Researcher: The target is an MmcQ/YjbR family DNA-binding protein from a Candidatus Bathyarchaeota archaeon: MKTTTKKAKLIKIDPRFERVAADYTGDPSVKRGRMFSSENVLSVNGKIFAMLNKGRFVLKLPKERVDQLVSQRLGLNWGPGPRRLMKEWVAIESTKPSWVELAREAYEFVKEPRS

The starting nanobody, numbered sequentially like the target, is: QVQLQESGGGLVQAGGSLRLSCAASGNIDSDYEMGWYRQAPGKERELVASILGDEITDYADSVKGRFTISRDNAKNTVYLQMNSLKPEDTAVYYCAARKSFVPVRVPPGAGEYNYWGQGTQVTVSS

The predicted pose of the binder on its target:
Amino acid sequence: MKTTTKKAKLIKIDPRFERVAADYTGDPSVKRGRMFSSENVLSVNGKIFAMLNKGRFVLKLPKERVDQLVSQRLGLNWGPGPRRLMKEWVAIESTKPSWVELAREAYEFVKEPRS
Amino acid sequence: QVQLQESGGGLVQAGGSLRLSCAASGNIDSDYEMGWYRQAPGKERELVASILGDEITDYADSVKGRFTISRDNAKNTVYLQMNSLKPEDTAVYYCAARKSFVPVRVPPGAGEYNYWGQGTQVTVSS
């Protein structure tokens, strides 16, 4: 059986996400990736902490912080579909909070061992 | 050096279900996104569903609520459970894999590769 290899689809550049990613170029534990949907993701120690998903800035944060952002109408709970919202994920709808600062919060939350 | 083999396609009546499987060989780990695309005659290939890590999935709007992607890392296999099938779901379904993560300093798109299976036909009759 033969598997065909094709070159990756051209990645769309979002300057806001590029600014976030730039803070991590000196951290070998942080990797950058792309989903098939052409979205950008950042991981630390193999765990995703930030991504650009369908034009929205999505972050993994402690539940209490997610609830705070949602209550302030700065974001919405996020999940892979409308019937599956995750408690530690938020999609940012406002330009008021700094993406750079929020990503740092997510990075610190995710890089800590939890088991 | 990733090889992908789809199975589980076939003919099914509208409203029915099928489960596609994609067995991967080679060095697949959590840095790989796995997923399913489909291509109907006369249409462009479109993403159906993908899974990255153990938490992040994405679905085409046309299949949300009906299709579920899942992954068994012990078997190096990704699945697509397709429920409530419609004639519009008729297509060749392709399994795909890509090493999604690279060092941040690597330019976007550089060195990325997509691996594709040969495809499996799904036909949904009225």
């Amino acid at each position: 059986m033969k598997t065909t290899t094709k070159k990756a689809k051209l990645i769309k550049i979002d300057p806001r996400f590029e600014r976030v990613a730039a803070d991590y170029t000196g951290d070998p534990s942080v990797k950058r990736g792309r989903m098939f949907s052409s979205e950008n993701v950042l991981s630390v120690n193999g765990k995703i902490f930030a991504m650009l998903n369908k034009g929205r800035f999505v972050l993994k944060l402690p539940k209490e912080r997610v609830d705070q952002l949602v209550s302030q109408r700065l974001g919405l709970n996020w999940g892979p579909g409308p019937r599956r919202l995750m408690k530690e994920w938020v999609a940012i709808e406002s330009t008021k909070p700094s993406w750079v600062e929020l990503a740092r919060e997510a990075y610190e939350f995710v890089k800590e061992p939890r088991s | 050096q990733v090889q992908l083999q789809e199975s589980g396609g076939g003919l099914v009546q509208a409203g029915g279900s099928l489960r596609l499987s994609c067995a991967a060989s080679g060095n697949i780990d959590s840095d790989y996104e796995m997923g399913w695309y489909r291509q109907a005659p006369g249409k462009e290939r479109e993403l159906v569903a993908s899974i990255l890590g153990d938490e992040i999935t994405d679905y085409a709007d046309s299949v949300k609520g009906r299709f579920t992607i899942s992954r068994d890392n012990a078997k190096n296999t990704v699945y697509l459970q397709m429920n409530s099938l419609k004639p519009e779901d008729t297509a060749v379904y392709y399994c795909a894999a890509r090493k999604s993560f690279v060092p941040v300093r690597v330019p976007p798109g550089a060195g990325e590769y997509n691996y594709w299976g040969q495809g499996t036909q799904v036909t949904v009759s009225s």

Where does it sit?

Modeller: Around the target's K31 to S37 stretch. The target's F36 lies against the nanobody's E33, Y37, L47, S50 and R98. CDR2 covers the target's M35 and I48, while CDR3 runs along K31 to R34. All structures and outcomes here are computed, with no experimental check.

Researcher: Is T57R+V104I+G109L a gain-of-affinity combination?

Modeller: No, predicted affinity falls, so the starting design remains the parent, our running best. V104 in CDR3 nestles against the target's A21, Y24, T25, V30 and K31, while T57 and G109 only graze the target. All three side chains grow, so crowding is possible, but the mutant has no reliable pose to inspect.

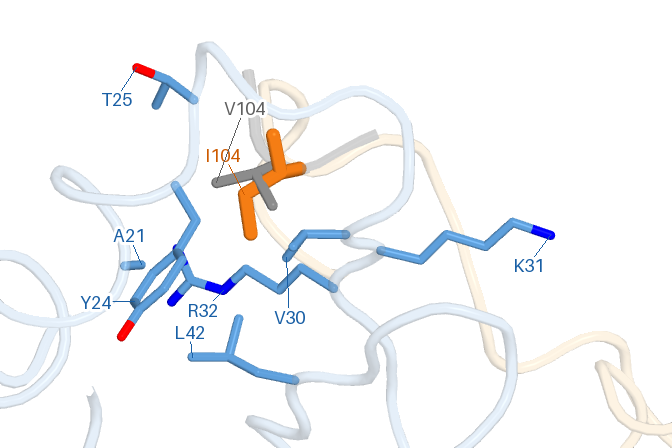
V104I near the target's A21, Y24, T25, V30 and K31, with the old side chain gray, the new one orange and target residues blue. Each close-up shows one of several predicted models, with close polar atoms joined by dashes; the text counts only contacts that most of the models share.

Researcher: Is binding impaired by S30N+T57A+F101L?

Modeller: Not at all; predicted binding is greatly enhanced, and this becomes the parent. In CDR2, A57 forms a backbone hydrogen bond with the target's P80, which threonine only brushed. In CDR3, L101 keeps the target's K31 and R32 but gives up phenylalanine's contacts with G33, V41, S43 and I48. N30 in CDR1 just reaches the target's G46. Smaller side chains may let the loops settle, though no mutation is isolated.

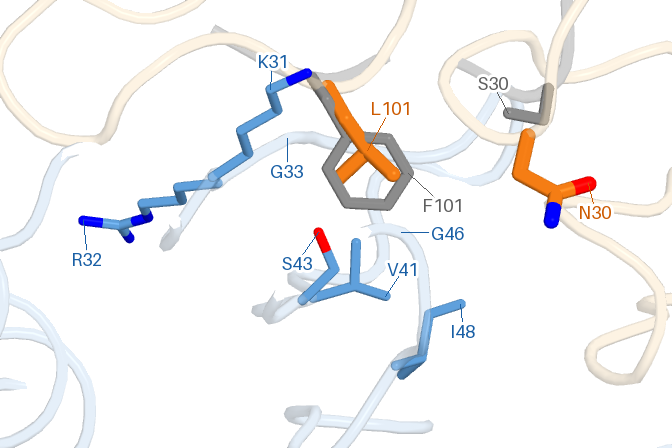
F101L and S30N beside the target's K31, R32, V41, G46 and I48.

Researcher: Would you expect I56V+P108I to help this trial's binder engage the target?

Modeller: Yes, it should help, and both mutations are carried forward. V56 in CDR2 loses the target's W78 but keeps the hydrophobic patch of M35, I48, M51 and W89. In CDR3, I108 lies against the target's R32, G33 and R34, where the parent's proline has no lasting contact. Covering the nonpolar stems of those arginines may contribute.

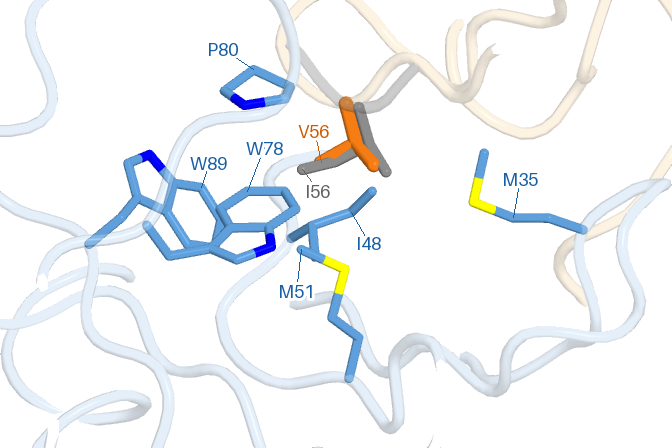
I56V among the target's M35, I48, M51, W78 and W89.

Researcher: What's the verdict on D58N+S100D+G109Q?

Modeller: Unfavourable, with much weaker predicted binding, so the parent stays. D58 in CDR2 hydrogen-bonds to the target's S37 and pairs with K54; asparagine removes its charge. In CDR3, S100 skims the target's R32 to R34, and G109 has no regular partner. Without a dependable mutant pose, the cause is unclear.

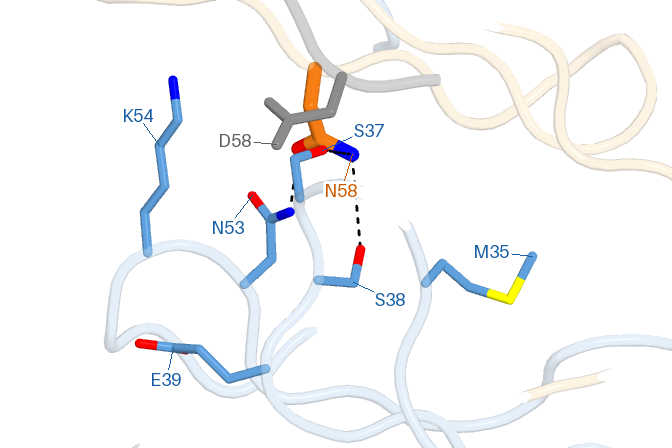
D58N near the target's S37, E39 and K54.

Researcher: Is binding lost with R98L+Y115Q?

Modeller: Yes, predicted binding declines sharply, and the parent stands. R98 in CDR3 hydrogen-bonds to the backbone of the target's R34 and M35 and rests on F36. Leucine's side chain cannot donate hydrogen bonds, and here it only grazes the target's K7. Q115 drops a faint contact with the target's T3, so losing the arginine looks the likelier cause.

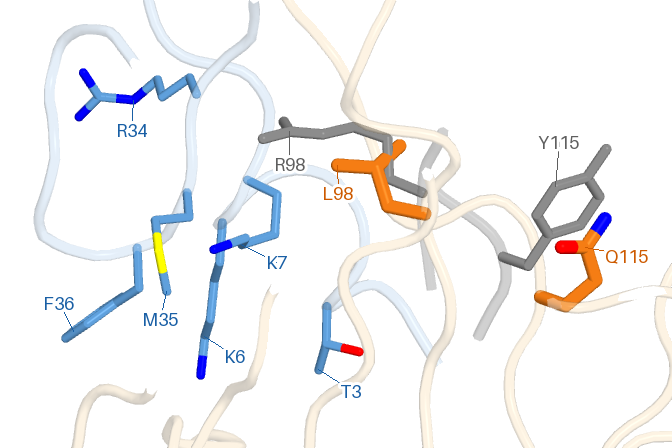
R98L and Y115Q with the target's T3, K7, R34, M35 and F36.

Researcher: Does D58S+G111D bring a gain of affinity?

Modeller: No, predicted affinity is essentially unchanged, so we keep the parent. S58 still hydrogen-bonds to the target's S37. It loses the salt bridge to K54 but also ends the like-charge approach to E39, and these effects may cancel. CDR3 position 111 has no stable contact either way.

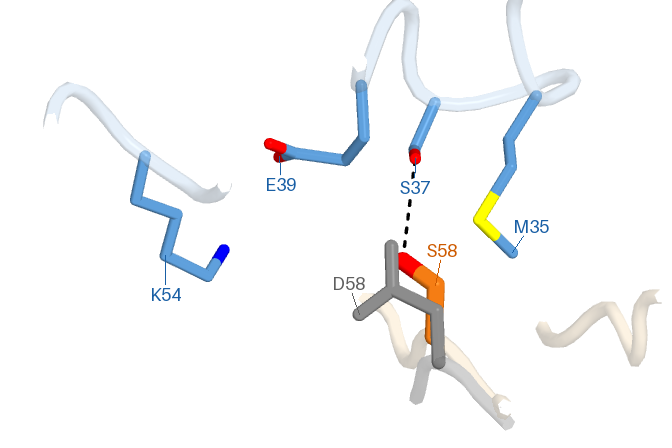
D58S beside the target's S37, E39 and K54.

Researcher: Is binding impaired by R98L+Y113I+N114I?

Modeller: Yes, it's predicted to be impaired, and the parent stays. This time L98 keeps the target's F36, but the bonds to the R34 and M35 backbone vanish again. Further along CDR3, I113 loosens its contact with the target's T5, while I114 gains a backbone bond to T5 and leans on F36. Those additions apparently don't compensate.

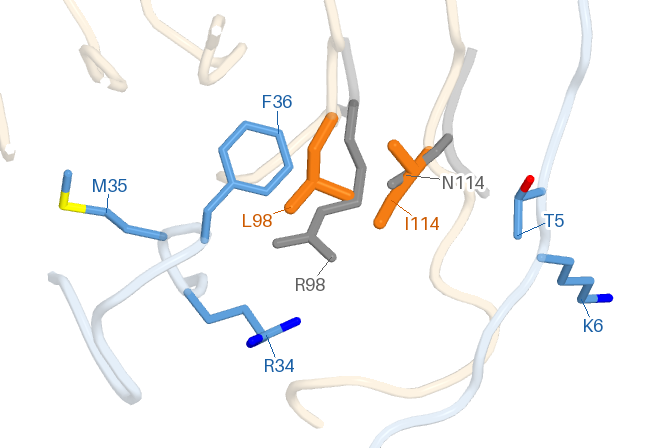
R98L and N114I near the target's T5, R34, M35 and F36.

Researcher: Would you expect D54E+D58S+A110T to help engagement?

Modeller: Yes, it should help, and this is the new parent. S58 again keeps the bond to the target's S37. Neither E54 in CDR2 nor T110 in CDR3 holds a contact, though the binder's E55 gains a hydrogen bond to the target's W89. Since D58S also appears in a neutral trial, the gain may come indirectly from its companions.

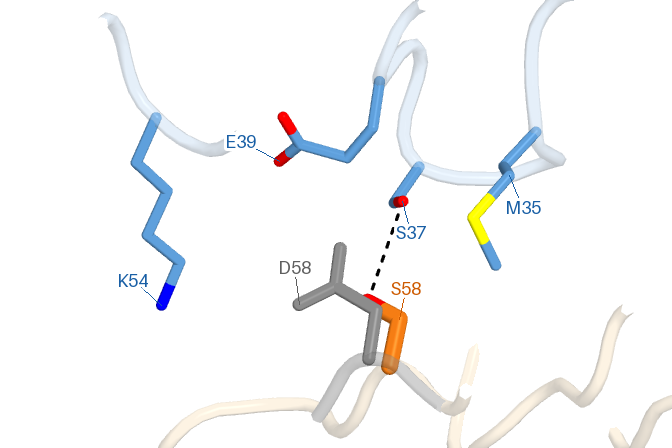
D58S with the target's M35, S37, E39 and K54.

Researcher: What's the verdict on S50I+L101I+V104Y?

Modeller: Strongly unfavourable in the prediction, so none is kept. I50 in CDR2 adds the target's M35 to its F36 contact, but I101 trades R32 and S43 for G33. Y104 hydrogen-bonds to the target's R32 while losing Y24, V30 and K31, suggesting that the ring is too large for valine's niche. The binder's S58 also loses its bond to the target's S37.

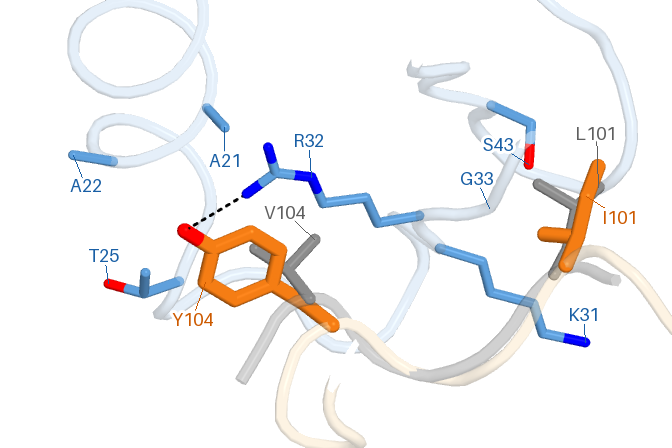
V104Y and L101I near the target's T25, K31, R32, G33 and S43.

Researcher: Is binding lost with A57V+Y113L+N114T?

Modeller: No, predicted binding is preserved at about the same level, and the parent stays. V57 sits more fully on the target's P80, L113 picks up T5, and T114 brushes T4 to K6 and F36. The binder's E55 now lies against the target's W89 without its hydrogen bond. Extra packing at these edges seems to buy little.

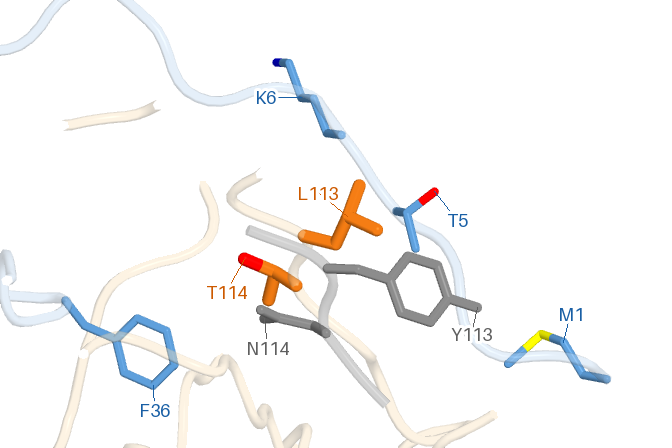
Y113L and N114T beside the target's T5, K6 and F36.

Researcher: Is E33D+V56F a gain-of-affinity pair?

Modeller: No, it reduces predicted affinity and isn't kept. D33 in CDR1 preserves glutamate's contacts with the target's M35 and F36. F56 reaches the target's W78 but loses M35 and W89, and neighbouring E55 loses its bonds to the target's K60 and W89. The aromatic ring probably fits this patch less well than valine.

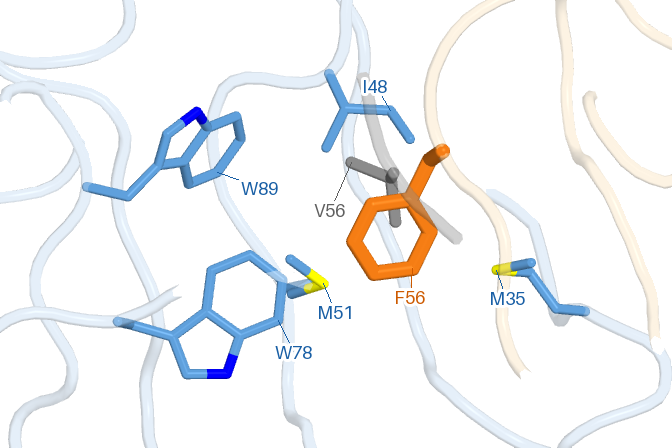
V56F among the target's M35, I48, M51, W78 and W89.

Researcher: Is binding impaired by N30F+A96H+S100D?

Modeller: Yes, severely in the prediction, so the parent holds. F30 loses a light touch on the target's G46, and H96 in CDR3 loses alanine's packing against F36. D100 gains a hydrogen bond to the target's R34 backbone, but the binder's R98 loses its bond to M35. Histidine may be too bulky there, though both trials containing S100D fare badly.

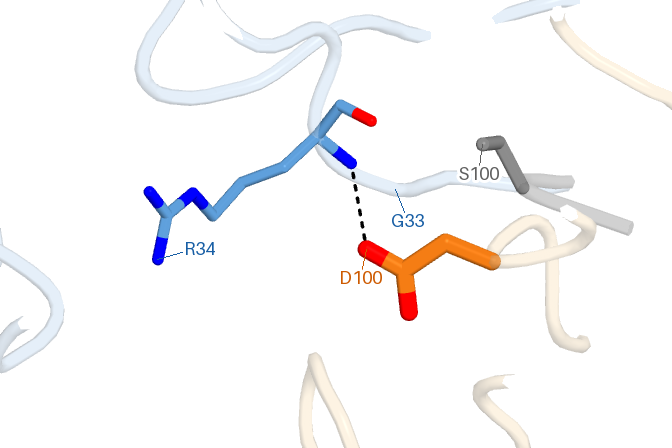
S100D beside the target's G33 and R34.

Researcher: Would you expect G35D+L101I to help engagement?

Modeller: No, it should hinder engagement considerably, and the parent stays. G35 in CDR1 just touches the target's F36. With aspartate there, that contact disappears, as does packing on F36 by the binder's E33 and Y37. A charge beside the ring plausibly disrupts its seat. I101 also swaps the target's S43 for G33 and may share the blame.

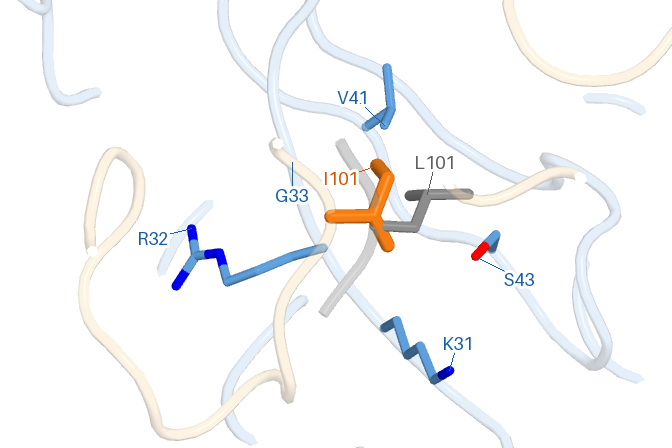
L101I near the target's K31, R32, G33 and S43.

Researcher: What's the verdict on D31Y+A97I+S100T?

Modeller: Unfavourable, with far weaker predicted binding, so the parent remains. D31 in CDR1 forms a salt bridge with the target's K31; uncharged tyrosine lies against G46 instead. I97 loses a slight contact with the target's F36. T100 bonds to the target's R34 backbone while the binder's R98 again loses its bond to M35. The missing charge pair is one plausible cause.

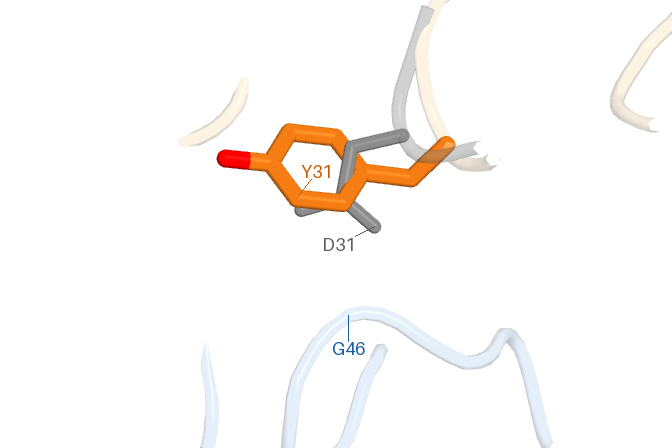
D31Y near the target's G46, with the old binder overlaid on the new pose.

Researcher: Is binding lost with D31Q+V102E+V104Y?

Modeller: Yes, predicted binding declines steeply, and no trustworthy pose emerges. The mutations remove the charge facing the target's K31, alter the CDR3 residue whose backbone pairs with R32, and put tyrosine in the niche by Y24 and V30. Their effects can't be separated, and none is kept.

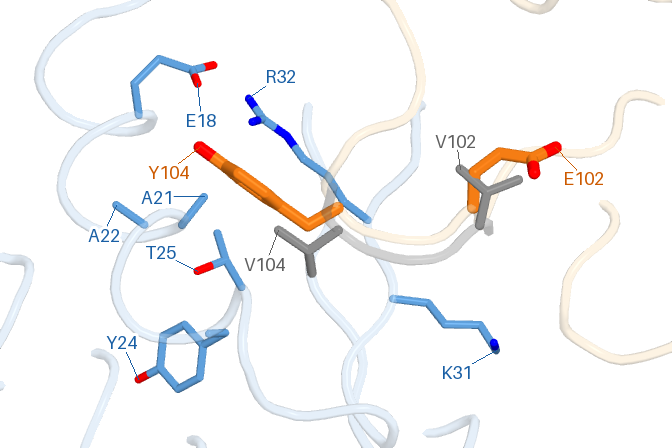
V104Y and V102E near the target's Y24, T25, K31 and R32.

Researcher: Which design comes out best?

Modeller: The parent carrying S30N+D54E+I56V+T57A+D58S+F101L+P108I+A110T. It is predicted to bind far better than the start, with moderate confidence in the interface: QVQLQESGGGLVQAGGSLRLSCAASGNIDNDYEMGWYRQAPGKERELVASILGEEVASYADSVKGRFTISRDNAKNTVYLQMNSLKPEDTAVYYCAARKSLVPVRVPIGTGEYNYWGQGTQVTVSS

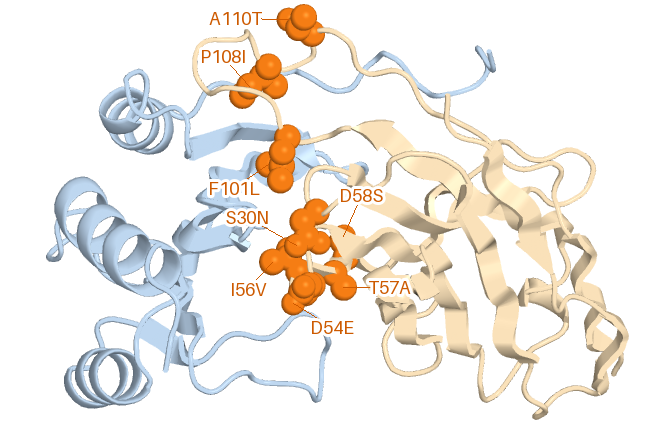
The final complex, with the target pale blue, the binder pale orange and side chains that differ from the start as orange spheres.

Researcher: So what does this target want?

Modeller: The predictions favour a close fit around the target's F36, supplied by the binder's E33, Y37, L47, S50 and A96, with glycine kept at 35. They favour arginine at 98 to bond the target's R34 and M35 backbone, and acidic D31, E55 and E112 opposite the target's K31, K60 and R34.

Aliphatic side chains suit the packing sites: V56 on the target's M35, I48, M51 and W89, L101 and I108 along K31 to R34, and V104 by Y24 and V30. The binder's V102 pairs backbones with the target's R32, and serine suffices at 58 to bond S37.

Designs fare worse with aromatics at binder positions 56 or 104, isoleucine at 101, aspartate at 100, charge or bulk at 35 or 96, or loss of D31 or R98. Every trial combines mutations, so these preferences remain inferences.